# Designing an antibody Fv against ribosomal protein eL33

The target is the archaeal large ribosomal subunit protein eL33: MNKLELIGKKGIIANYRRGRHTVHPKHCILVFSGITTRKDANKLIGRTVVWYSSSGKELKGKISRAHGNSGAVRAHFKKKGVPGQALGQKITIIK

The starting Fv, numbered sequentially along each chain: VH: QVQLQQSGAELVKPGASVKLSCKASGYTFTDHIMNWVRQRPEQGLEWIGWIYPLHGLRQYNEKFKGKATLTTDTSSSTAYMQLSRLTSEDSAVYFCAREDGFDAFDYWGQGTLVTVSA VL: DIVMTQSPATLSVTPGDRVSLSCRASQSVRLYLHWYQQKSHESPRLLIKYASILESGIPSRFSGSGSGSDFTLSINSVEPEDVGVYYCQNTMRAPYTFGAGTKLELK

Here is the predicted structure of the unmutated complex.
């Protein structure tokens, strides 16, 4: 899987830190369609992701590491982080 | 050779529930998000929701929360949608559609006609 | 909700015509815009993804352009089998709304 094939790929914000109503703004667990092993998850490390708010504002994060053995990854977001209502919403690889 | 085979037409009374099925073949069922779309007579397409079979994650159009419930059975590669408390406004063709990982719906089932009649 | 507005509602054409179908979003959808064709008594078929990327197996006479909130589907030489309804779809954020469609018919 080369870098160009990943740009535009959609993932889901599966969870932030424990499934509470309060977000842990720095850390989210992401899952991506078709990324189902740790080997494939590792190929996503270093990629930039974006989530779009209801007003269209961008929130960017970076994939930092694989999470578990089933393809999930951890992403680190800037200070404000992903709001709790964004759980279960789509996210996009842009770099 | 990707195929989505949907269950047959339904004729039901107002207030009833119906469970529609969409059996997938020709690809790894758990690798792709499945969407559901409604098409009412002489109207366009309405997105209902999606489910990701591997993780059970799902998102609904707010319009359909409480109306539609999405589930899957990964052992049979089948996606399901239950429609509750049916009214005549729910009479439509319902499609399942696979996502290509970039939000485009690349394969569609043949559609299931649901008719709600007193 | 992002409203997708398609025009014209109906387009009557002669085989060989070059045609353009418009899709406008009530808010920017950037490039998260897809086009589908639905022929009579059939399921929709994906034509164009991400505004301009032609789906595998779709004839090269189809093309897409645009970004943000203003998009165009073009058919550079209409063929009789192109009769049907064409839908654009937003997937920037849920709900993933479709336009009302443009019906393409022969004169």
């Amino acid at each position: 899987m080369n870098k160009l094939e990943l740009i535009g790929k959609k993932g889901i914000i599966a969870n932030y830190r424990r499934g509470r109503h309060t977000v842990h703004p720095k850390h989210c667990i992401l899952v991506f369609s078709g990324i189902t092993t740790r080997k494939d998850a590792n190929k996503l490390i270093g990629r930039t992701v974006v989530w779009y708010s209801s007003s269209g504002k961008e929130l960017k994060g970076k994939i930092s590491r694989a999470h578990g053995n089933s393809g999930a990854v951890r992403a680190h977001f800037k200070k404000k982080g992903v709001p709790g209502q964004a759980l279960g919403q789509k996210i996009t690889i842009i770099k | 050779q990707v195929q989505l085979q949907q269950s047959g037409a339904e004729l039901v009374k107002p207030g009833a529930s119906v469970k529609l099925s969409c059996k997938a073949s020709g690809y790894t069922f758990t690798d792709h998000i499945m969407n559901w779309v409604r098409q009412r007579p002489e109207q366009g397409l309405e997105w209902i929701g999606w489910i990701y079979p591997l993780h059970g994650l799902r998102q609904y159009n707010e319009k359909f929360k409480g109306k539609a419930t999405l589930t899957t059975d990964t052992s049979s590669s089948t996606a399901y949608m239950q429609l509750s408390r049916l009214t005549s406004e729910d009479s439509a063709v319902y499609f399942c559609a696979r996502e290509d990982g970039f939000d485009a719906f690349d394969y569609w089932g043949q559609g299931t006609l649901v008719t709600v009649s007193a | 909700d992002i409203v997708m507005t398609q025009s014209p509602a109906t387009l009557s054409v002669t085989p060989g015509d070059r045609v353009s179908l418009s899709c406008r979003a009530s808010q920017s959808v950037r490039l998260y815009l897809h086009w589908y064709q639905q022929k009579s008594h059939e399921s929709p078929r994906l034509l164009i993804k991400y505004a301009s990327i032609l789906e595998s197996g779709i004839p090269s006479r189809f093309s897409g352009s645009g970004s943000g909130s203003d998009f165009t589907l073009s058919i550079n030489s209409v063929e009789p089998e192109d009769v049907g309804v064409y839908y654009c779809q937003n997937t920037m954020r849920a709900p993933y709304t479709f336009g009302a469609g443009t019906k393409l018919e022969l004169k």

All structures and binding effects here are predictions from modelled interfaces, not measurements.

## Heavy G101A, light R30G

Q: Heavy G101 shares a backbone hydrogen bond with target K10, while light R30 lies against target Y52 and forms a salt bridge with E58. Do these replacements strengthen or weaken the predicted complex?

A: They weaken it greatly, so the starting design remains the parent, the best design so far. Alanine loses the backbone bond and glycine makes no lasting contact. Either loss could be responsible.

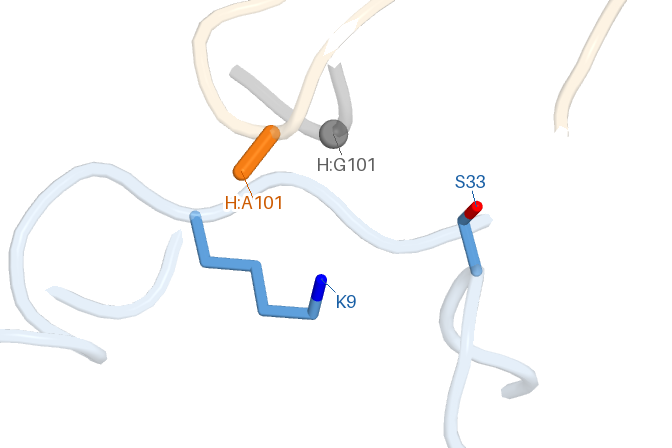
Heavy G101A near target K9 and S33, with old side chains gray, new ones orange and target residues blue. Only one of the repeated predictions is pictured each time, with dashes for its possible hydrogen bonds; the text counts only contacts that most of the models share.

## Heavy Y52N, light Y32D

Q: Heavy Y52 contacts target I12, V31 and S33 and hydrogen-bonds to F32's backbone. Light Y32 touches target K10, Y52 and T92, hydrogen-bonding to that tyrosine. Is this variant predicted to bind better?

A: No, far worse, and it cannot be placed reliably. Small polar groups probably cannot cover the surface that two rings did.

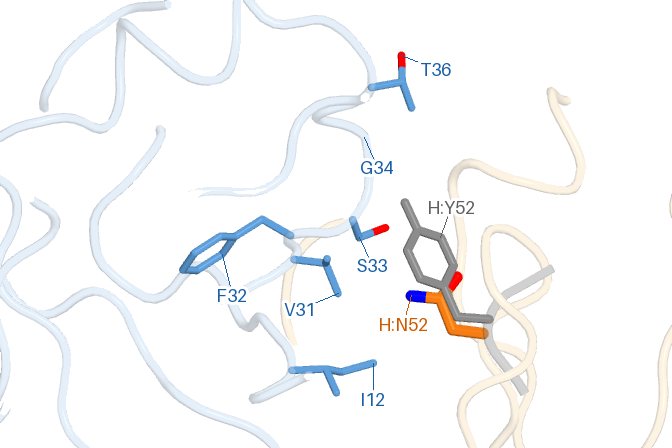
Heavy Y52N with target I12, V31, F32 and S33.

## Heavy L54R and F102Y, light E55Q

Q: Heavy L54 rests on target T36 and heavy F102 on G8 and K9; light E55 has no consistent contact. Do the replacements reduce predicted affinity?

A: No, it seems steady, and the parent stays. Arginine still meets T36, and tyrosine keeps the ring's contacts while hydrogen-bonding to target E5's backbone. Bonds lost to target F32 and S33 may offset that gain.

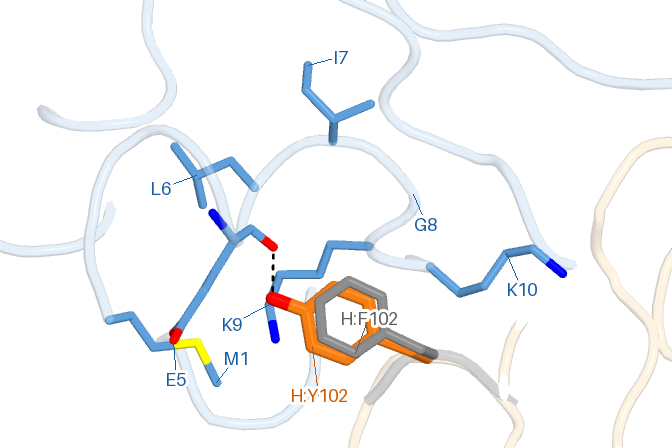
Heavy F102Y with target E5, G8 and K9.

## Heavy I33W and F102Q, light Y32W

Q: Heavy I33 touches target I12, heavy F102 covers G8 and K9, and light Y32 meets target K10, Y52 and T92. Is this variant a worse predicted binder than the parent?

A: Yes, far worse. Heavy W33 reaches more of the target, but glutamine only grazes it and light W32 leaves target Y52. Heavy G101's bond to K10 and heavy D103's salt bridge to target K90 disappear, suggesting the bulkier rings disturb the fit.

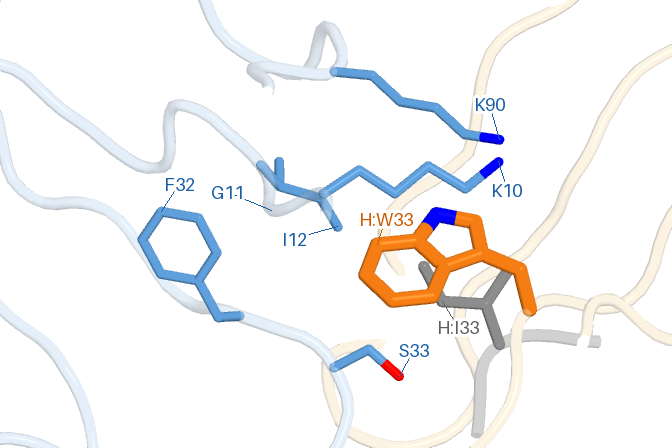
Heavy I33W with target I12, F32, S33 and K90.

## Heavy Y52V and E99M, light Y32Q

Q: Heavy Y52 covers target I12 and V31, heavy E99 pairs with target K90, and light Y32 bonds to target Y52. Do these replacements help or hurt predicted binding?

A: They hurt badly, and the binder shifts position. Valine merely brushes I12, uncharged methionine loses the salt bridge, and glutamine touches only target K10. Several anchors probably go at once.

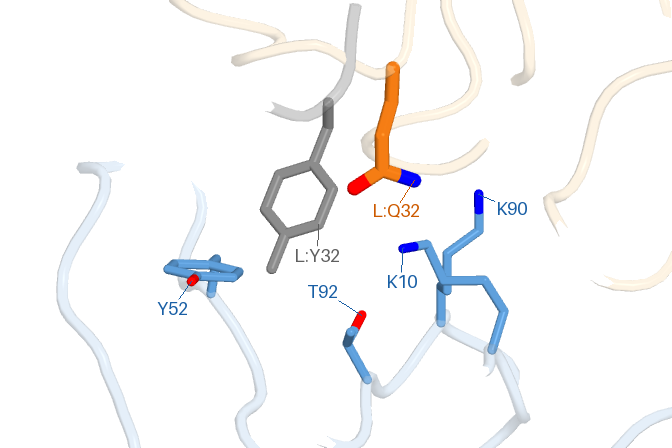
Light Y32Q with target K10, Y52 and T92.

## Heavy G101E, light Y32L and Y96Q

Q: Heavy G101 bonds to target K10's backbone, light Y32 engages target Y52 and T92, and light Y96 skims K90. Does the modelled complex grow stronger or weaker?

A: Much weaker, with no dependable binding arrangement. Glutamate might seem suited to a nearby lysine, but there may be no room for it, and leucine lacks tyrosine's hydroxyl.

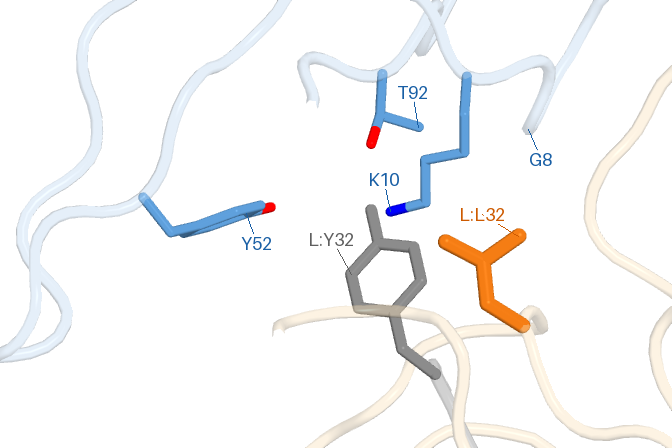
Light Y32L with target K10, Y52 and T92.

## Heavy H32Y and L54R, light T91I

Q: Heavy H32 grazes target S33, heavy L54 rests on T36, and light T91 brushes K10. Is binding predicted to improve?

A: Yes, and this variant becomes the parent. Light I91 hydrogen-bonds to K10 through its backbone and heavy D103 gains packing against target K90, although bonds to target F32 and S33 are lost. The two heavy replacements keep their predecessors' contacts. Better seating around the lysines may explain the gain, but no replacement is tested alone.

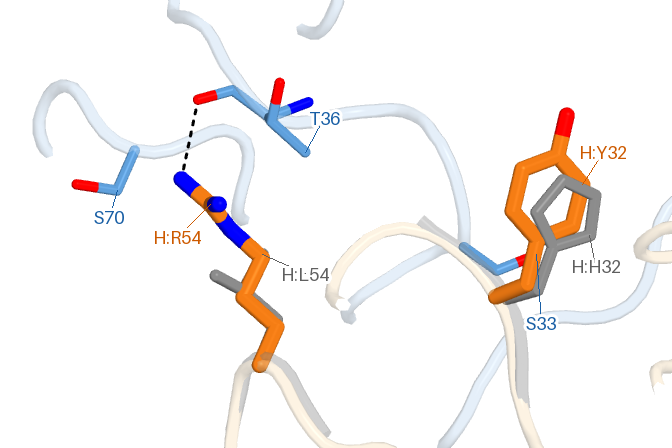
Heavy L54R and H32Y with target S33, T36 and S70.

## Heavy Y52I and E99T, light Y96S

Q: Heavy Y52 lies across target I12, V31 and S33, heavy E99 pairs with K90, and light Y96 skims that lysine. Does predicted affinity fall?

A: Yes, sharply, and no convincing pose emerges. Isoleucine is hydrophobic but lacks a broad, flat face, and threonine cannot form a salt bridge; both may matter.

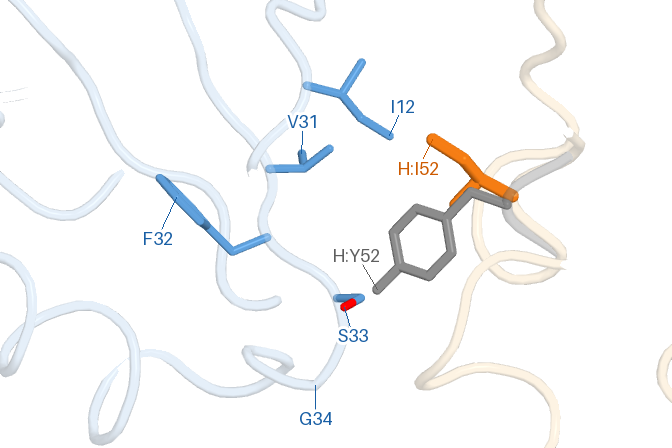
Heavy Y52I, laid onto the parent's pose, with target I12, V31 and S33.

## Heavy L57P and F102M, light Y50H

Q: Heavy L57 touches target I12 and A14, heavy F102 covers G8 and K9, and light Y50 hydrogen-bonds to G8's backbone. Is the variant expected to bind worse than the parent?

A: Yes, much worse. Proline keeps only I12, methionine makes glancing contacts, and histidine touches G8 without the bond. Glycine leaves its backbone exposed, which may suit larger aromatic rings.

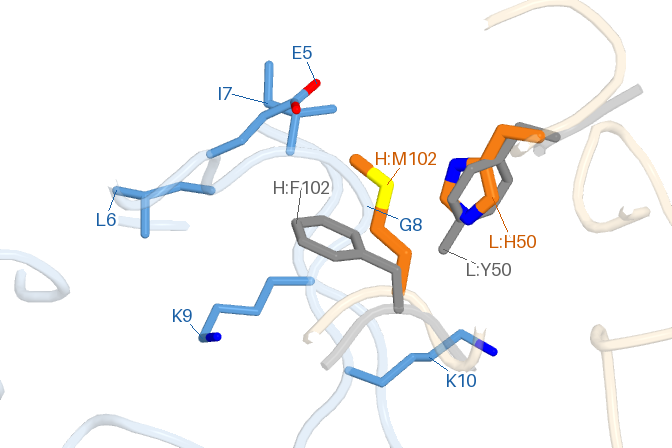
Heavy F102M and light Y50H with target I7, G8 and K9.

## Heavy H55Y and E99D

Q: Heavy H55 sits against target V31, and heavy E99 forms a salt bridge with K90. Do the replacements help or hurt in the prediction?

A: They help, making this variant the parent. Tyrosine stays on V31 and aspartate keeps the salt bridge. A larger ring or shorter acid may fit more snugly, but the contacts show no clear cause.

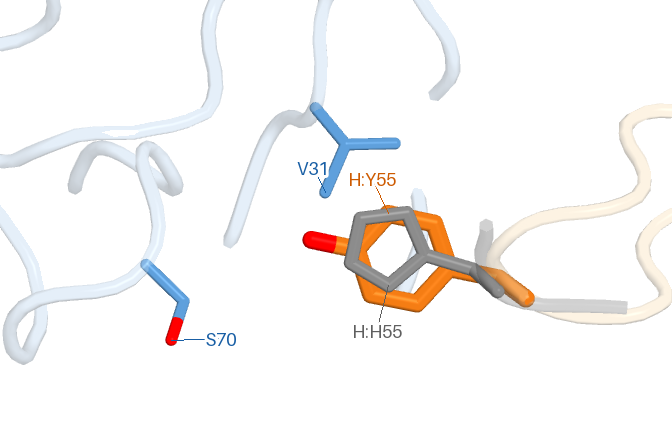
Heavy H55Y with target V31 and S70.

## Heavy D103Y, light M92Y and R93H

Q: Heavy D103 forms salt bridges with target K10 and K90. Light M92 touches target Y52, and light R93 meets target S54 and bonds to S53's backbone. Is the predicted complex strengthened or weakened?

A: Greatly weakened. Heavy Y103 gains a hydrogen bond to target T92, light Y92 gains one to K90, and histidine retains the S53 bond. These apparently cannot make up for two lost salt bridges.

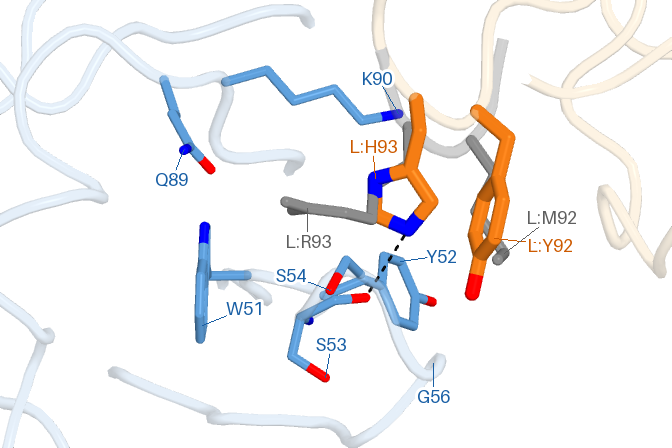
Light R93H and M92Y with target Y52, S53, S54 and K90.

## Heavy Y55F, light Q27R and R93A

Q: Heavy Y55 contacts target V31, light Q27 grazes target S54, and light R93 engages S53 and S54. Does this variant bind better in the model?

A: No, about the same, so the parent stays. Phenylalanine keeps V31. Alanine loses the S53 bond, but light R27 bonds to the backbone of target S54 and S55, perhaps compensating.

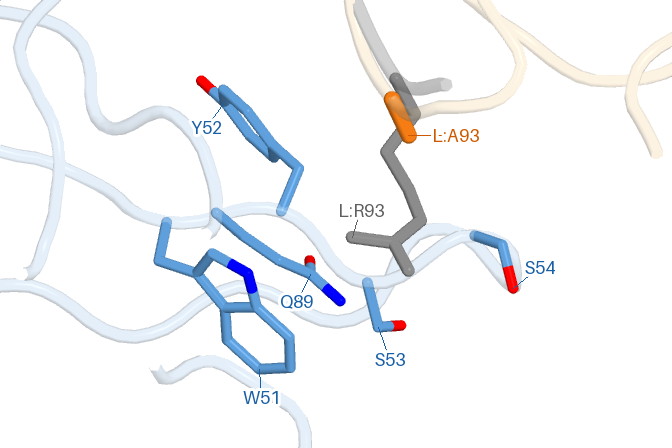
Light R93A with target Y52, S53 and S54.

## Heavy D31A, light Y50N and I91Y

Q: Heavy D31 lies against target G34 and shares a backbone bond with it. Light Y50 bonds to target G8, and light I91 to K10. Do the replacements lower predicted affinity?

A: Yes, it seems to decrease. Alanine and tyrosine preserve their backbone bonds, but alanine loses the packing on G34 and asparagine lets go of G8. These losses probably outweigh new contacts around target K10 and S33.

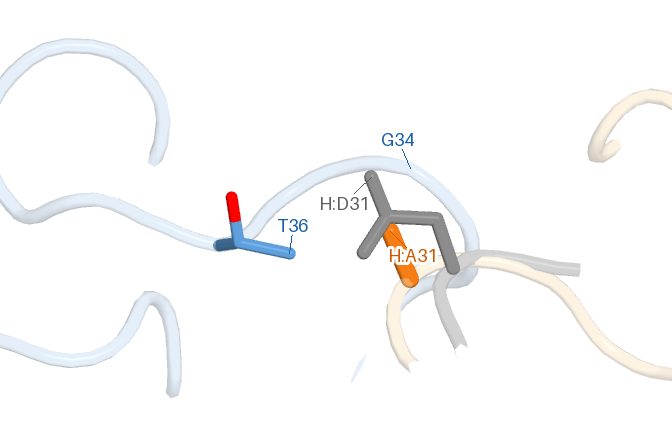
Heavy D31A with target G34 and T36.

## Heavy Y32R and Y55V

Q: Heavy Y32 only brushes target S33, while heavy Y55 rests on V31. Is this a worse predicted binder than the parent?

A: No, it is about equal, and the parent stays. Arginine is as peripheral as tyrosine was, and valine scarcely reaches V31. Heavy R54 gains a bond to target T36 and heavy L57 touches A14, possibly balancing the loss.

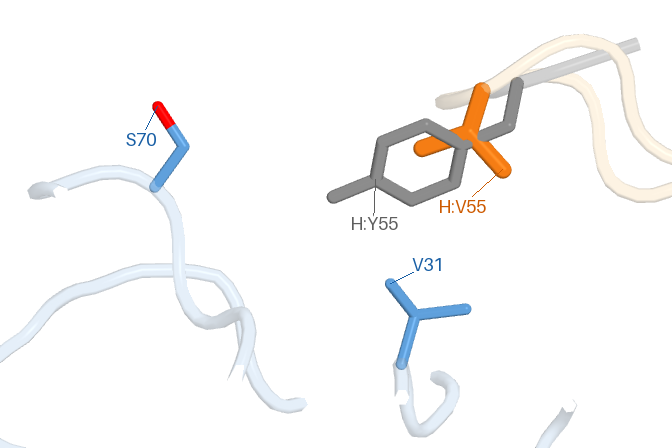
Heavy Y55V with target V31 and S70.

## Heavy F102S, light Y32T and Y50N

Q: Heavy F102 and light Y50 both cover target G8, and light Y32 meets target Y52 and T92. Do the replacements help or hurt modelled binding?

A: They hurt. Serine and asparagine only skim the region around G8, and threonine has no stable contact. All three are probably too short to stand in for rings.

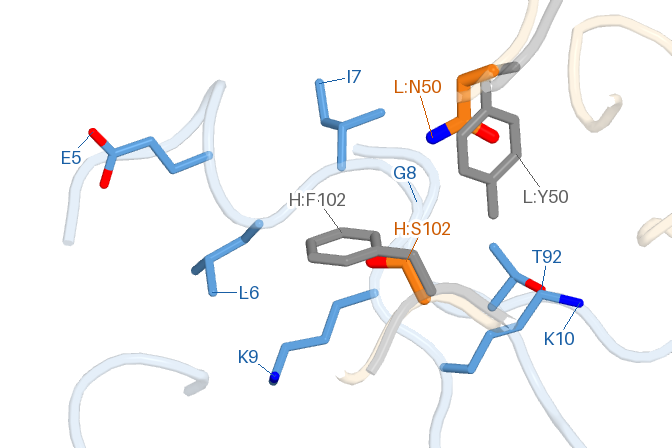
Heavy F102S and light Y50N with target I7, G8, K9 and K10.

## Heavy D31G and Y55V

Q: Heavy D31 packs and bonds with target G34, and heavy Y55 contacts V31. Does the predicted complex strengthen or weaken?

A: It weakens. Glycine keeps the backbone bond but loses the packing, and valine again hardly meets V31. Since Y55V was tolerated alongside heavy Y32R, losing aspartate's side chain is the likelier cause.

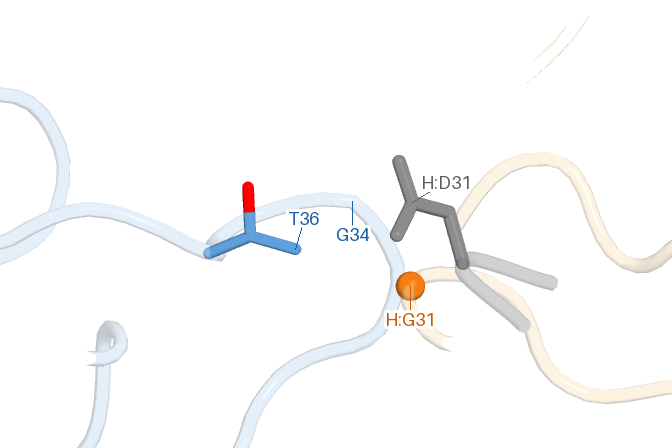
Heavy D31G with target G34 and T36.

## The best design and what eL33 wants

The best predicted binder carries heavy H32Y, L54R, H55Y and E99D, plus light T91I: VH: QVQLQQSGAELVKPGASVKLSCKASGYTFTDYIMNWVRQRPEQGLEWIGWIYPRYGLRQYNEKFKGKATLTTDTSSSTAYMQLSRLTSEDSAVYFCARDDGFDAFDYWGQGTLVTVSA VL: DIVMTQSPATLSVTPGDRVSLSCRASQSVRLYLHWYQQKSHESPRLLIKYASILESGIPSRFSGSGSGSDFTLSINSVEPEDVGVYYCQNIMRAPYTFGAGTKLELK

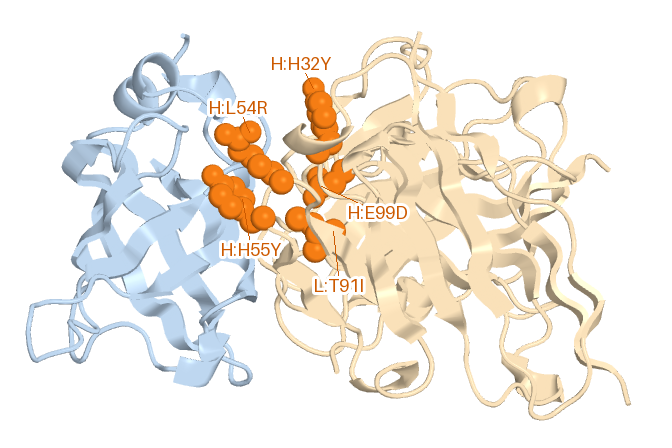
The final complex, with the target pale blue, the binder pale orange and side chains that differ from the start as orange spheres.

The predictions favor acids facing target K10 and K90: aspartate at heavy 103 and aspartate or glutamate at heavy 99. Between them, glycine at heavy 101 lets the backbone bond to K10.

They also favor aromatic rings around this charged center: tyrosine at heavy 52 over target I12 and V31, phenylalanine or tyrosine at heavy 102 and tyrosine at light 50 by target G8, and tyrosine at light 32 against target Y52. Heavy D31 on target G34 and light R30 on target E58 appear worth keeping, while heavy 32, 54 and 55 and light 93 allow more variety.

Avoid neutralizing the acids, enlarging heavy G101, or trading the key rings for smaller side chains, even when new contacts appear elsewhere. Because every variant combines replacements, these preferences for individual positions remain inferences.